Engineer: The target is ferrous iron transport protein A from Comamonadaceae: MRIHPEPLTTPSAAESSLSDLDVGVVGVVTRLQMPDAAAERGRVARLLELGFLPGETVRVLARGPAGGEPLAVRVGDATFALRSHEAQHVRVARLGDIHR

The starting antibody Fv, numbered sequentially along each chain (H: heavy, L: light), is: VH: DVQLQESGPSLVKPSQTLSLTCSVTGDTINHPSWSWIRKFPGNRLEYMGYVGLYGRTSYNPSLKSRISITRDTSKNQYYLDLNSVTTEDTATYYCANVNLEYWGQGTLVTVSA VL: DIVLTQSPATLSVTPGNSVSLSCRASQSVGFILHWYQQKSHESPRLLIKFTSQSVSGIPSRFSGSGSGTDFTLSINSVETEDFGMYFCQQDLNRPRTFGGGTKLEIK

A model of the two together, with the target as the first chain:
Amino acid sequence: MRIHPEPLTTPSAAESSLSDLDVGVVGVVTRLQMPDAAAERGRVARLLELGFLPGETVRVLARGPAGGEPLAVRVGDATFALRSHEAQHVRVARLGDIHR
Amino acid sequence: DVQLQESGPSLVKPSQTLSLTCSVTGDTINHPSWSWIRKFPGNRLEYMGYVGLYGRTSYNPSLKSRISITRDTSKNQYYLDLNSVTTEDTATYYCANVNLEYWGQGTLVTVSA
Amino acid sequence: DIVLTQSPATLSVTPGNSVSLSCRASQSVGFILHWYQQKSHESPRLLIKFTSQSVSGIPSRFSGSGSGTDFTLSINSVETEDFGMYFCQQDLNRPRTFGGGTKLEIK
């Protein structure tokens, strides 16, 4: 039996940037933030193709040694090395806050 | 702080479906996604795939047409079905969390006529 | 698929000596490379994550280094309990893949 989560459209959970999520904390993608610059929009489309979809679980697994970059980010069972400016386009809510 | 235990038959005939269960206890809130891995004779490890909190799956392309991973969250159980097995599917099968930090003890499945 | 090539395939060592195990990736995996130990009749045990990060409960004699395509697991002053198989695992590109392993055995 599959379990379908509660809708993420409810504004009761605090939303933050994936780049601000503490290492190991499980979040759920709420949306992708479209960048102001048109040249950056292709990067957001790429994040969707990589699996950063609303409703998907996500977690920062590690931060790089120099300046905290790149971030090792898990979405589903895939891991990506993202820079902070890439990760900031992924908006998340903490899984614990969603179930409060 | 999770404990995992694989269960299922140890012998499966060719062309049948291999079906295994992973039972999980402990801190399941912080570990919402689960994976299956197998180790062949000769020590080759293969990641098979995963099932996520909301039922999303991802499978190794080498297995995509034959594999199904499902979950029953009410029982904290996660299932592997591998269809149309051959003797080449003889392996020790492990379940683990998605980060591959916590592993079950493994169960040997022999595919033999 | 990213192929991880571990060398040597077998490494014989006298307890008390130090060793280094090599893992070479067919293309860059950045720093997203992990090391596992597997002793006979046990499941794999995570030793080092993300190239060089320690794992709780793992003796400090285990350390990791490298980047990109070349990675090393170092064991300072090998103990008899360390004999067994060692695997590297890359976690950057799908499918996630493991190296072929290095067997550490008593000399």

Analyst: The structures and effects described here are predicted, not measured, and may not reflect real binding.

Engineer: L:I32, in CDR-L1, rests against target A72 and T79. Does the L:I32L mutant hold the target more tightly?

Analyst: Seemingly not; its predicted grip loosens sharply, with no reliable pose. Leucine is the same size but branches farther out, so shape probably matters here. The start remains the working design.

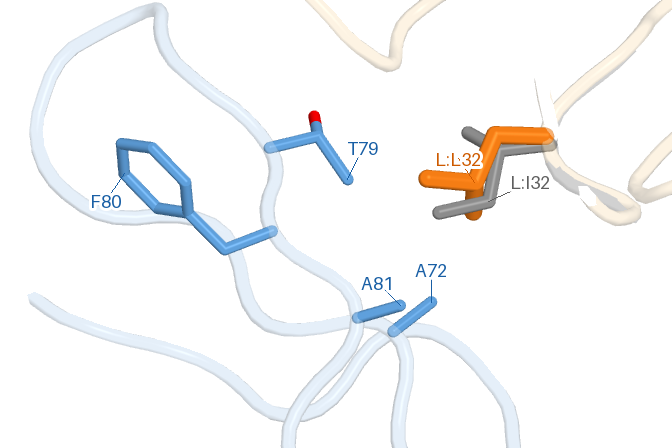
L:I32L overlaid on the earlier pose near target A72 and T79, with the old side chain gray, the new orange and target residues blue. Each close-up shows one of several predicted models, with close polar atoms joined by dashes; the discussion ignores those that don't recur across predictions.

Engineer: H:Y50 lies against target G76 and D77, while L:D91 salt-bridges R74 and hydrogen-bonds to the T79 backbone. How would H:Y50F with L:D91F change the interaction?

Analyst: It would likely weaken it greatly, and no convincing complex emerges. Both positions lose polar groups, but their effects can't be separated.

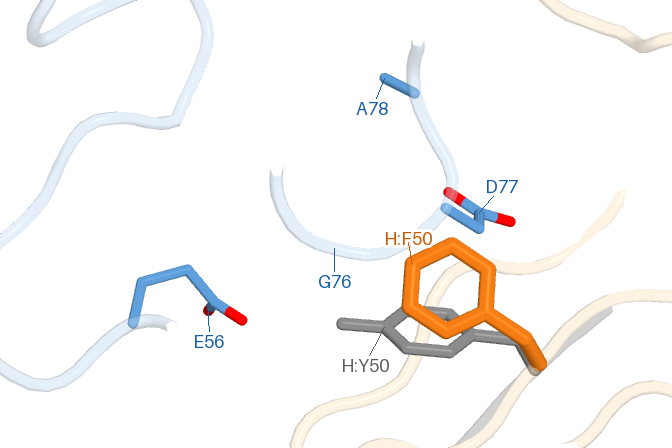
H:Y50F overlaid on the earlier pose, near target G76 and D77.

Engineer: What happens to affinity when L:D91S alone replaces that CDR-L3 aspartate?

Analyst: Predicted affinity falls steeply, and the pose is uncertain. Serine is short and neutral, which suggests target R74 needs its acidic partner.

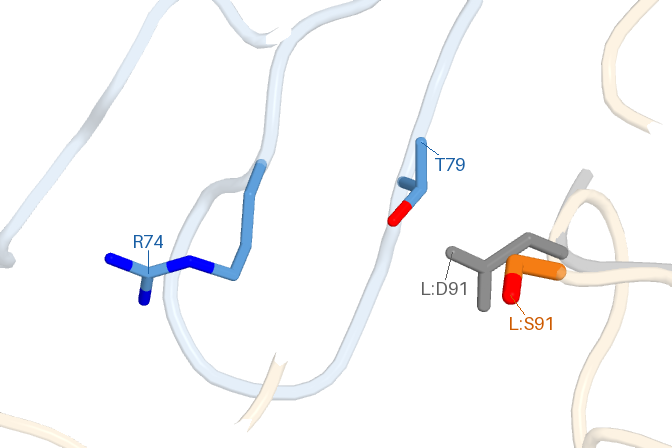
L:D91S beside target R74 and T79.

Engineer: H:P32 touches target V26, H:N99 hydrogen-bonds to R74, and L:G30 has no stable contact. Would H:P32T, H:N99D and L:G30I together bind better or worse?

Analyst: Better, by prediction, so this becomes the working design. H:D99 in CDR-H3 salt-bridges target R59 and R74, while H:T32 grazes L95 and L:I30 brushes P70 and A81. H:N30 loses its backbone bond to R59. An acid between arginines is a plausible reason for the gain, though no mutation is isolated.

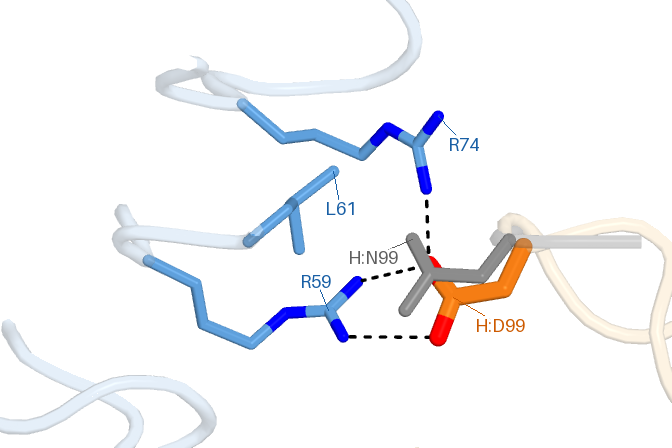
H:N99D among target R59, L61 and R74.

Engineer: H:V98 sits against target R74 and D77, and L:I30 brushes P70 and A81. Does H:V98K with L:I30V grip more tightly?

Analyst: Seemingly not; the modelled grip is far looser. The pose shifts, H:Y47 leaves target D77, and L:V30 rests on A81. The lysine lands beside R74, so charge repulsion may contribute.

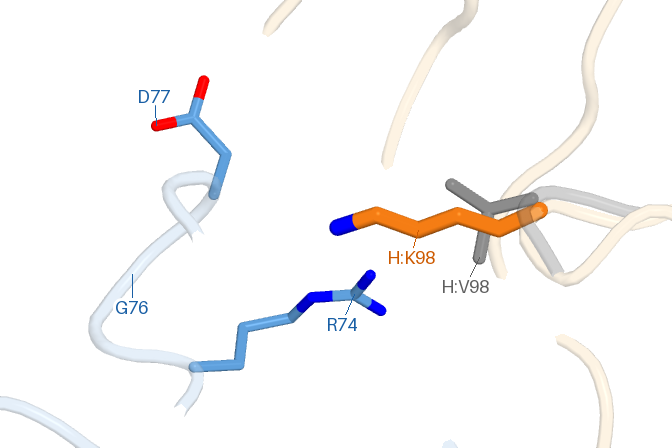
H:V98K near target R74 and D77, with the old binder overlaid on the new pose.

Engineer: H:D99 pairs with target R59 and R74; L:R94 pairs with D77 and touches A78. How would H:D99G plus L:R94T change things?

Analyst: They are expected to weaken binding greatly. Glycine only skims R74, and threonine keeps just the A78 contact. Both positions give up salt bridges, so either loss could matter.

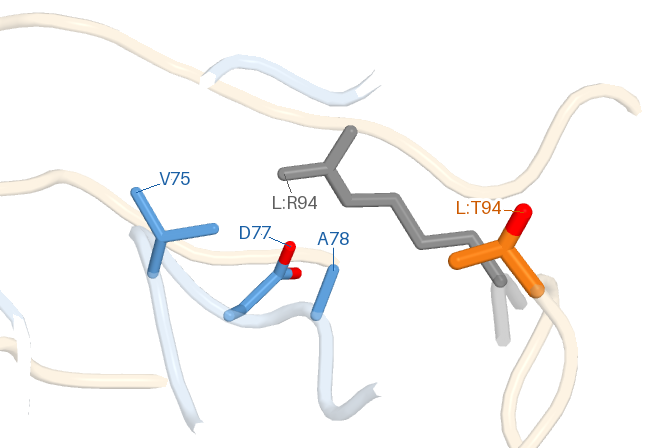
L:R94T near target D77 and A78.

Engineer: L:F31 covers target A62, G64 and P70, and L:R96 sits near the like-charged R74. What happens to affinity with L:F31R and L:R96I?

Analyst: Computed affinity drops sharply, leaving no dependable pose. Any relief of repulsion isn't enough; arginine may be a poor substitute for a ring on that loop.

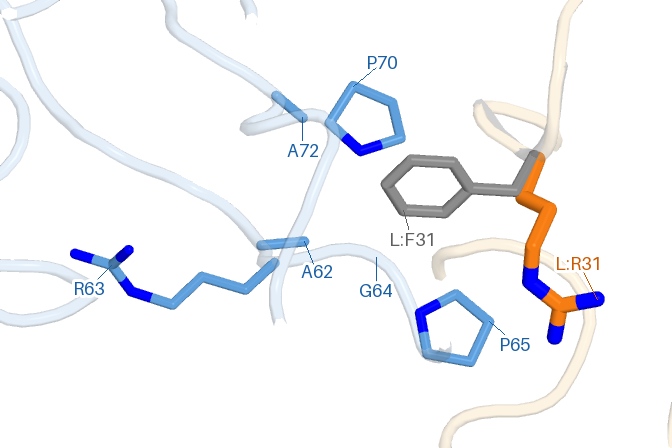
L:F31R overlaid on the earlier pose, near target A62, G64 and P70.

Engineer: Alongside L:F31, L:F50 contacts target L61, A62 and A72, and L:L92 started out against F80. Would L:F31S, L:F50N and L:L92M bind better or worse?

Analyst: Far worse in the prediction, with no trustworthy placement. Trading both rings for small polar groups probably sacrifices nonpolar packing.

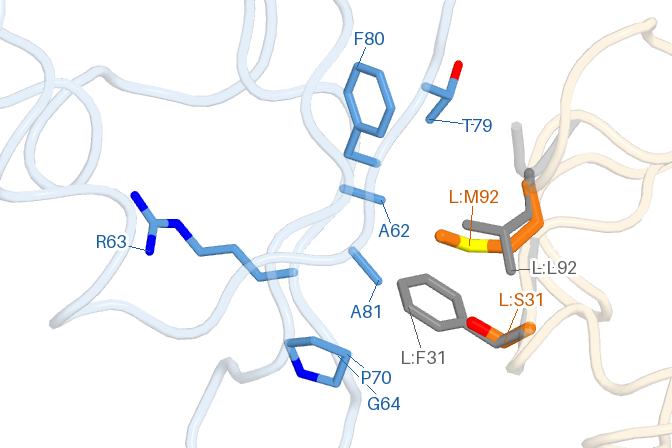
L:F31S and L:L92M overlaid on the earlier pose, near target A62, P70 and F80.

Engineer: H:R56 salt-bridges target E56, L:I32 meets A72 and T79, and L:D91 holds R74 and T79. Does a mutant with H:R56Y, L:I32P and L:D91Y hold on more tightly?

Analyst: Seemingly not; predicted binding is much weaker and the pose unresolved. Charge pairs disappear and proline may distort CDR-L1, but the shares are unknown.

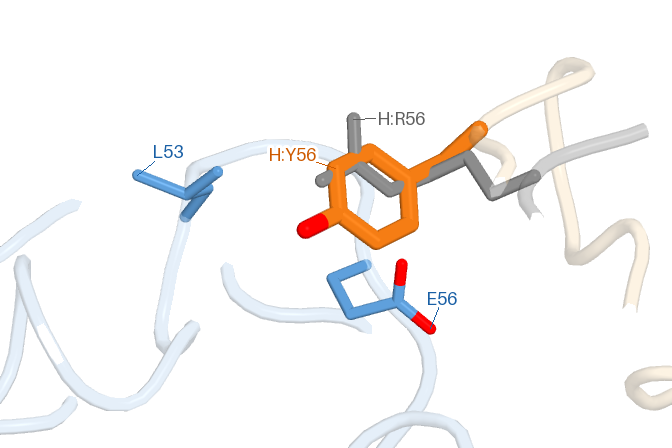
H:R56Y near target L53 and E56.

Engineer: How would L:F31Y alone change the interaction, where phenylalanine covers target A62, G64 and P70?

Analyst: It is predicted to strengthen it, giving the new working design. Tyrosine hydrogen-bonds to the backbone of target A62, G64, P70 and A72, and its packing extends to P65 and A72. It apparently suits this loop by keeping the ring while offering a hydroxyl to backbone groups.

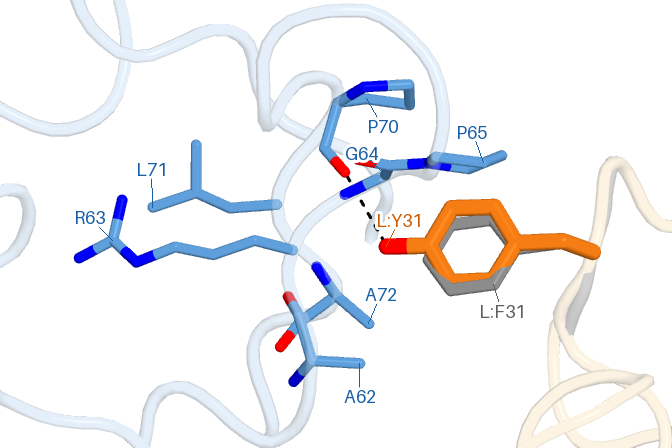
L:F31Y among target A62, G64, P65, P70 and A72.

Engineer: H:Y54 touches target G55, and L:D91 still engages R74 and T79. What happens to affinity with H:Y54G and L:D91T?

Analyst: Modelled affinity falls a long way. Glycine makes no lasting contact, and threonine only grazes T79. The missing R74 salt bridge is a likely cause, as with serine.

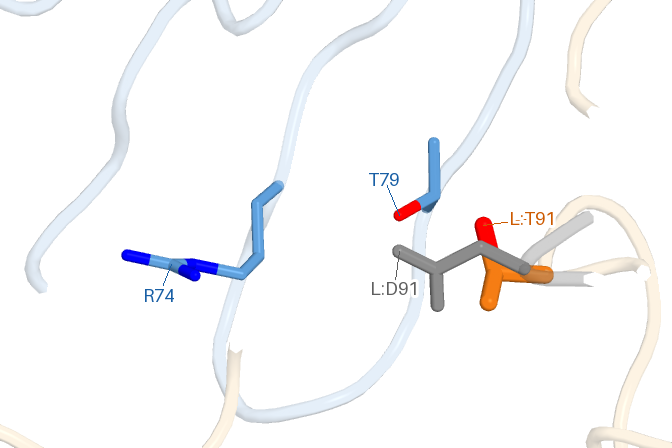
L:D91T beside target R74 and T79.

Engineer: H:S58 hydrogen-bonds to target D77, L:R94 salt-bridges it, and H:D99 pairs with R59 and R74. Would H:S58T, H:D99N and L:R94T bind better or worse?

Analyst: Much worse than the working design, by prediction. H:T58 merely leans on D77, L:T94 skims A78, and H:N99 keeps only a hydrogen bond to R74. Lost charge pairing may explain it.

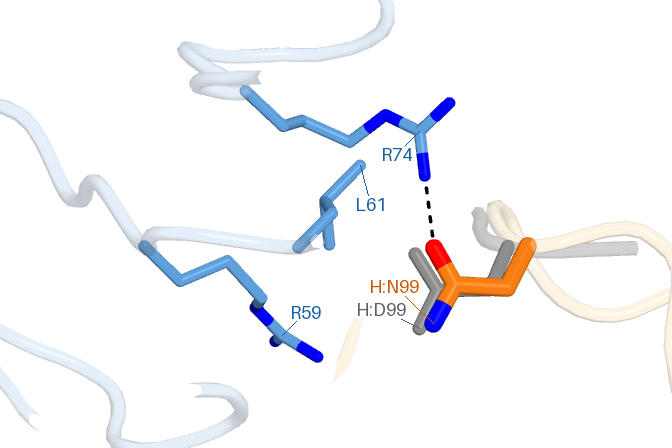
H:D99N among target R59, L61 and R74.

Engineer: H:Y54 touches target G55, H:V98 meets R74 and D77, and L:F50 covers L61, A62 and A72. Do H:Y54Q, H:V98I and L:F50I tighten the grip?

Analyst: Seemingly not; the expected grip slackens greatly. H:Q54 loses contact, H:I98 meets G76 and D77, and L:I50 reaches only A62. L:Y31 also loses its bonds to A62 and A72, so the L:F50 ring may help seat it.

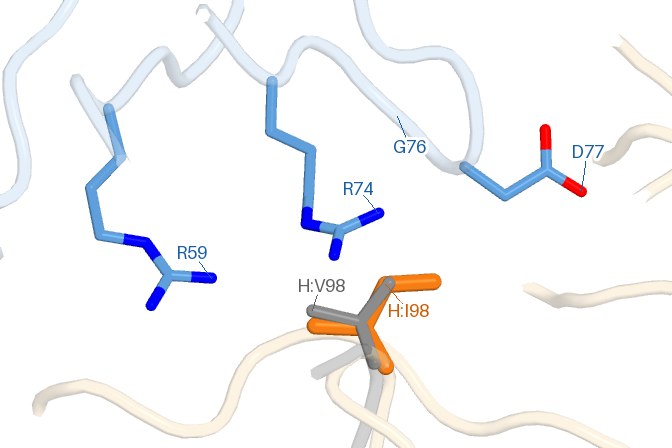
H:V98I near target R74, G76 and D77.

Engineer: Neither H:H31 nor L:N93 consistently touches the target. How would H:H31S with L:N93V change the interaction?

Analyst: It should strengthen it, according to the prediction, and this becomes the working design. Neither new residue makes steady contact. L:I30 settles onto target P70 while H:L53 leaves T57, but the contacts don't clearly explain the gain.

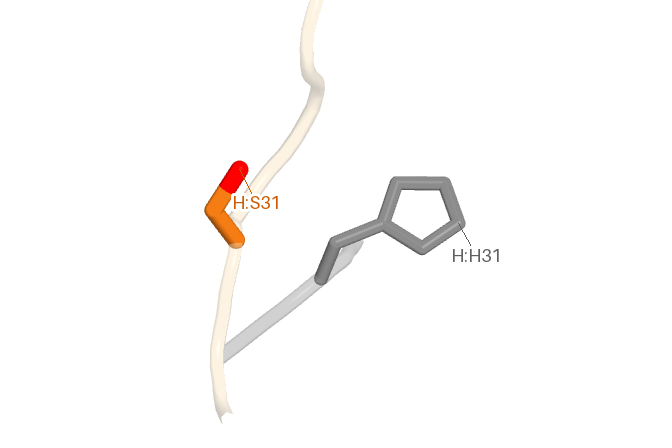
H:H31S, with no target residue close enough to draw.

Engineer: What happens to affinity with L:R94T alone, where arginine pairs with target D77 and touches A78?

Analyst: Predicted affinity holds about steady, so the working design stays. Threonine just brushes A78. The salt bridge looks dispensable here, which points toward losing H:D99 as the problem in the earlier mutants carrying L:R94T.

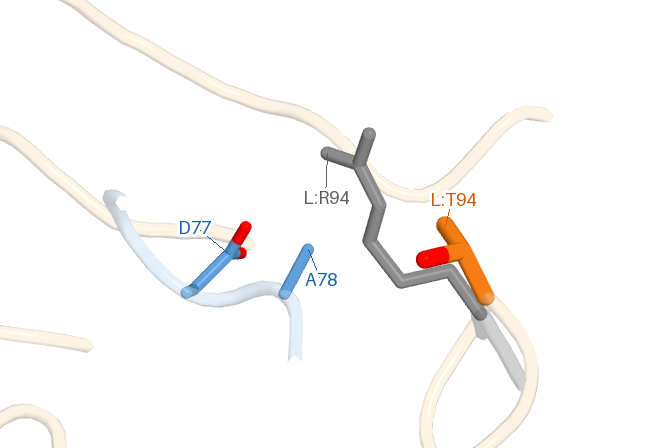
L:R94T beside target D77 and A78.

Engineer: H:T32 now has no stable contact, and H:S58 hydrogen-bonds to target D77. Would H:T32N with H:S58N bind better or worse?

Analyst: Neither; it is modelled as about the same and isn't kept. H:N32 stays clear and H:N58 grazes D77, whose other partners may suffice.

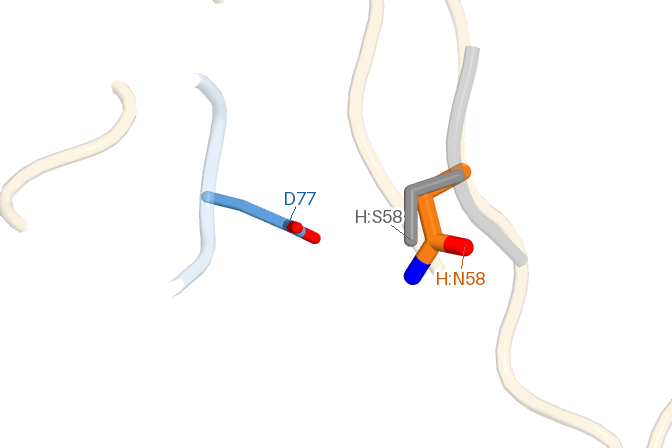
H:S58N beside target D77.

Engineer: H:Y54 skims target G55, while H:L100 and L:S54 make no regular contact. Do H:Y54F, H:L100F and L:S54L give a tighter hold?

Analyst: Seemingly not; the predicted grip stays similar. H:F54 still skims G55 and the others remain uninvolved, probably leaving little to gain or lose.

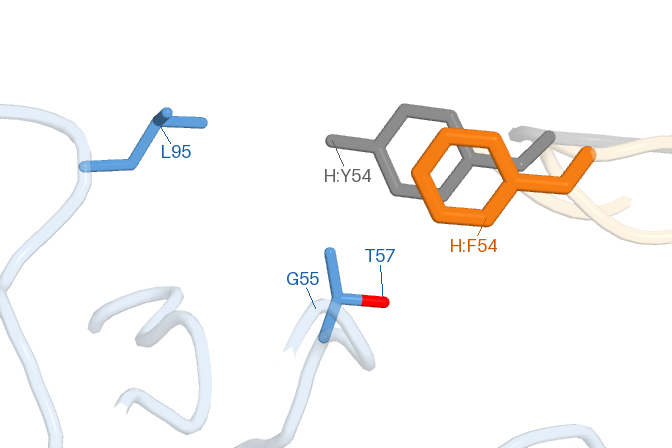
H:Y54F near target G55, T57 and L95.

Engineer: Which design is best overall?

Analyst: The working design, carrying H:H31S, H:P32T, H:N99D, L:G30I, L:F31Y and L:N93V. It is predicted to bind far better than the start, with a confident interface: VH: DVQLQESGPSLVKPSQTLSLTCSVTGDTINSTSWSWIRKFPGNRLEYMGYVGLYGRTSYNPSLKSRISITRDTSKNQYYLDLNSVTTEDTATYYCANVDLEYWGQGTLVTVSA VL: DIVLTQSPATLSVTPGNSVSLSCRASQSVIYILHWYQQKSHESPRLLIKFTSQSVSGIPSRFSGSGSGTDFTLSINSVETEDFGMYFCQQDLVRPRTFGGGTKLEIK

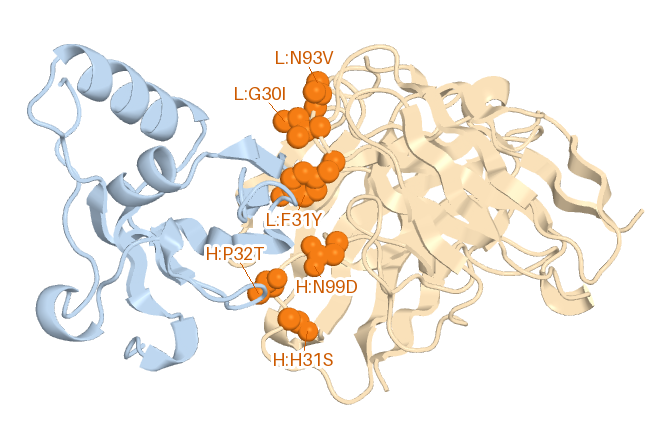
The final complex, target pale blue and binder pale orange, with side chains changed from the start as orange spheres.

Engineer: What does this target want from a binder?

Analyst: The predictions favor acids facing its arginines: L:D91 at R74, and H:D99 at R59 and R74. They favor tyrosine at L:31 for both packing and backbone bonds around target A62 to A72, isoleucine at L:32 against A72 and T79, and probably a ring at L:50. H:Y47 and H:Y50 flank target D77 and H:R56 pairs with E56, though none is tested alone. L:R94 and H:S58 tolerate some substitution, and distant positions can still matter.

The predictions argue against neutralizing either aspartate or reshaping L:I32 and, less directly, against removing those light-chain rings or adding positive charge at H:98 beside target R74.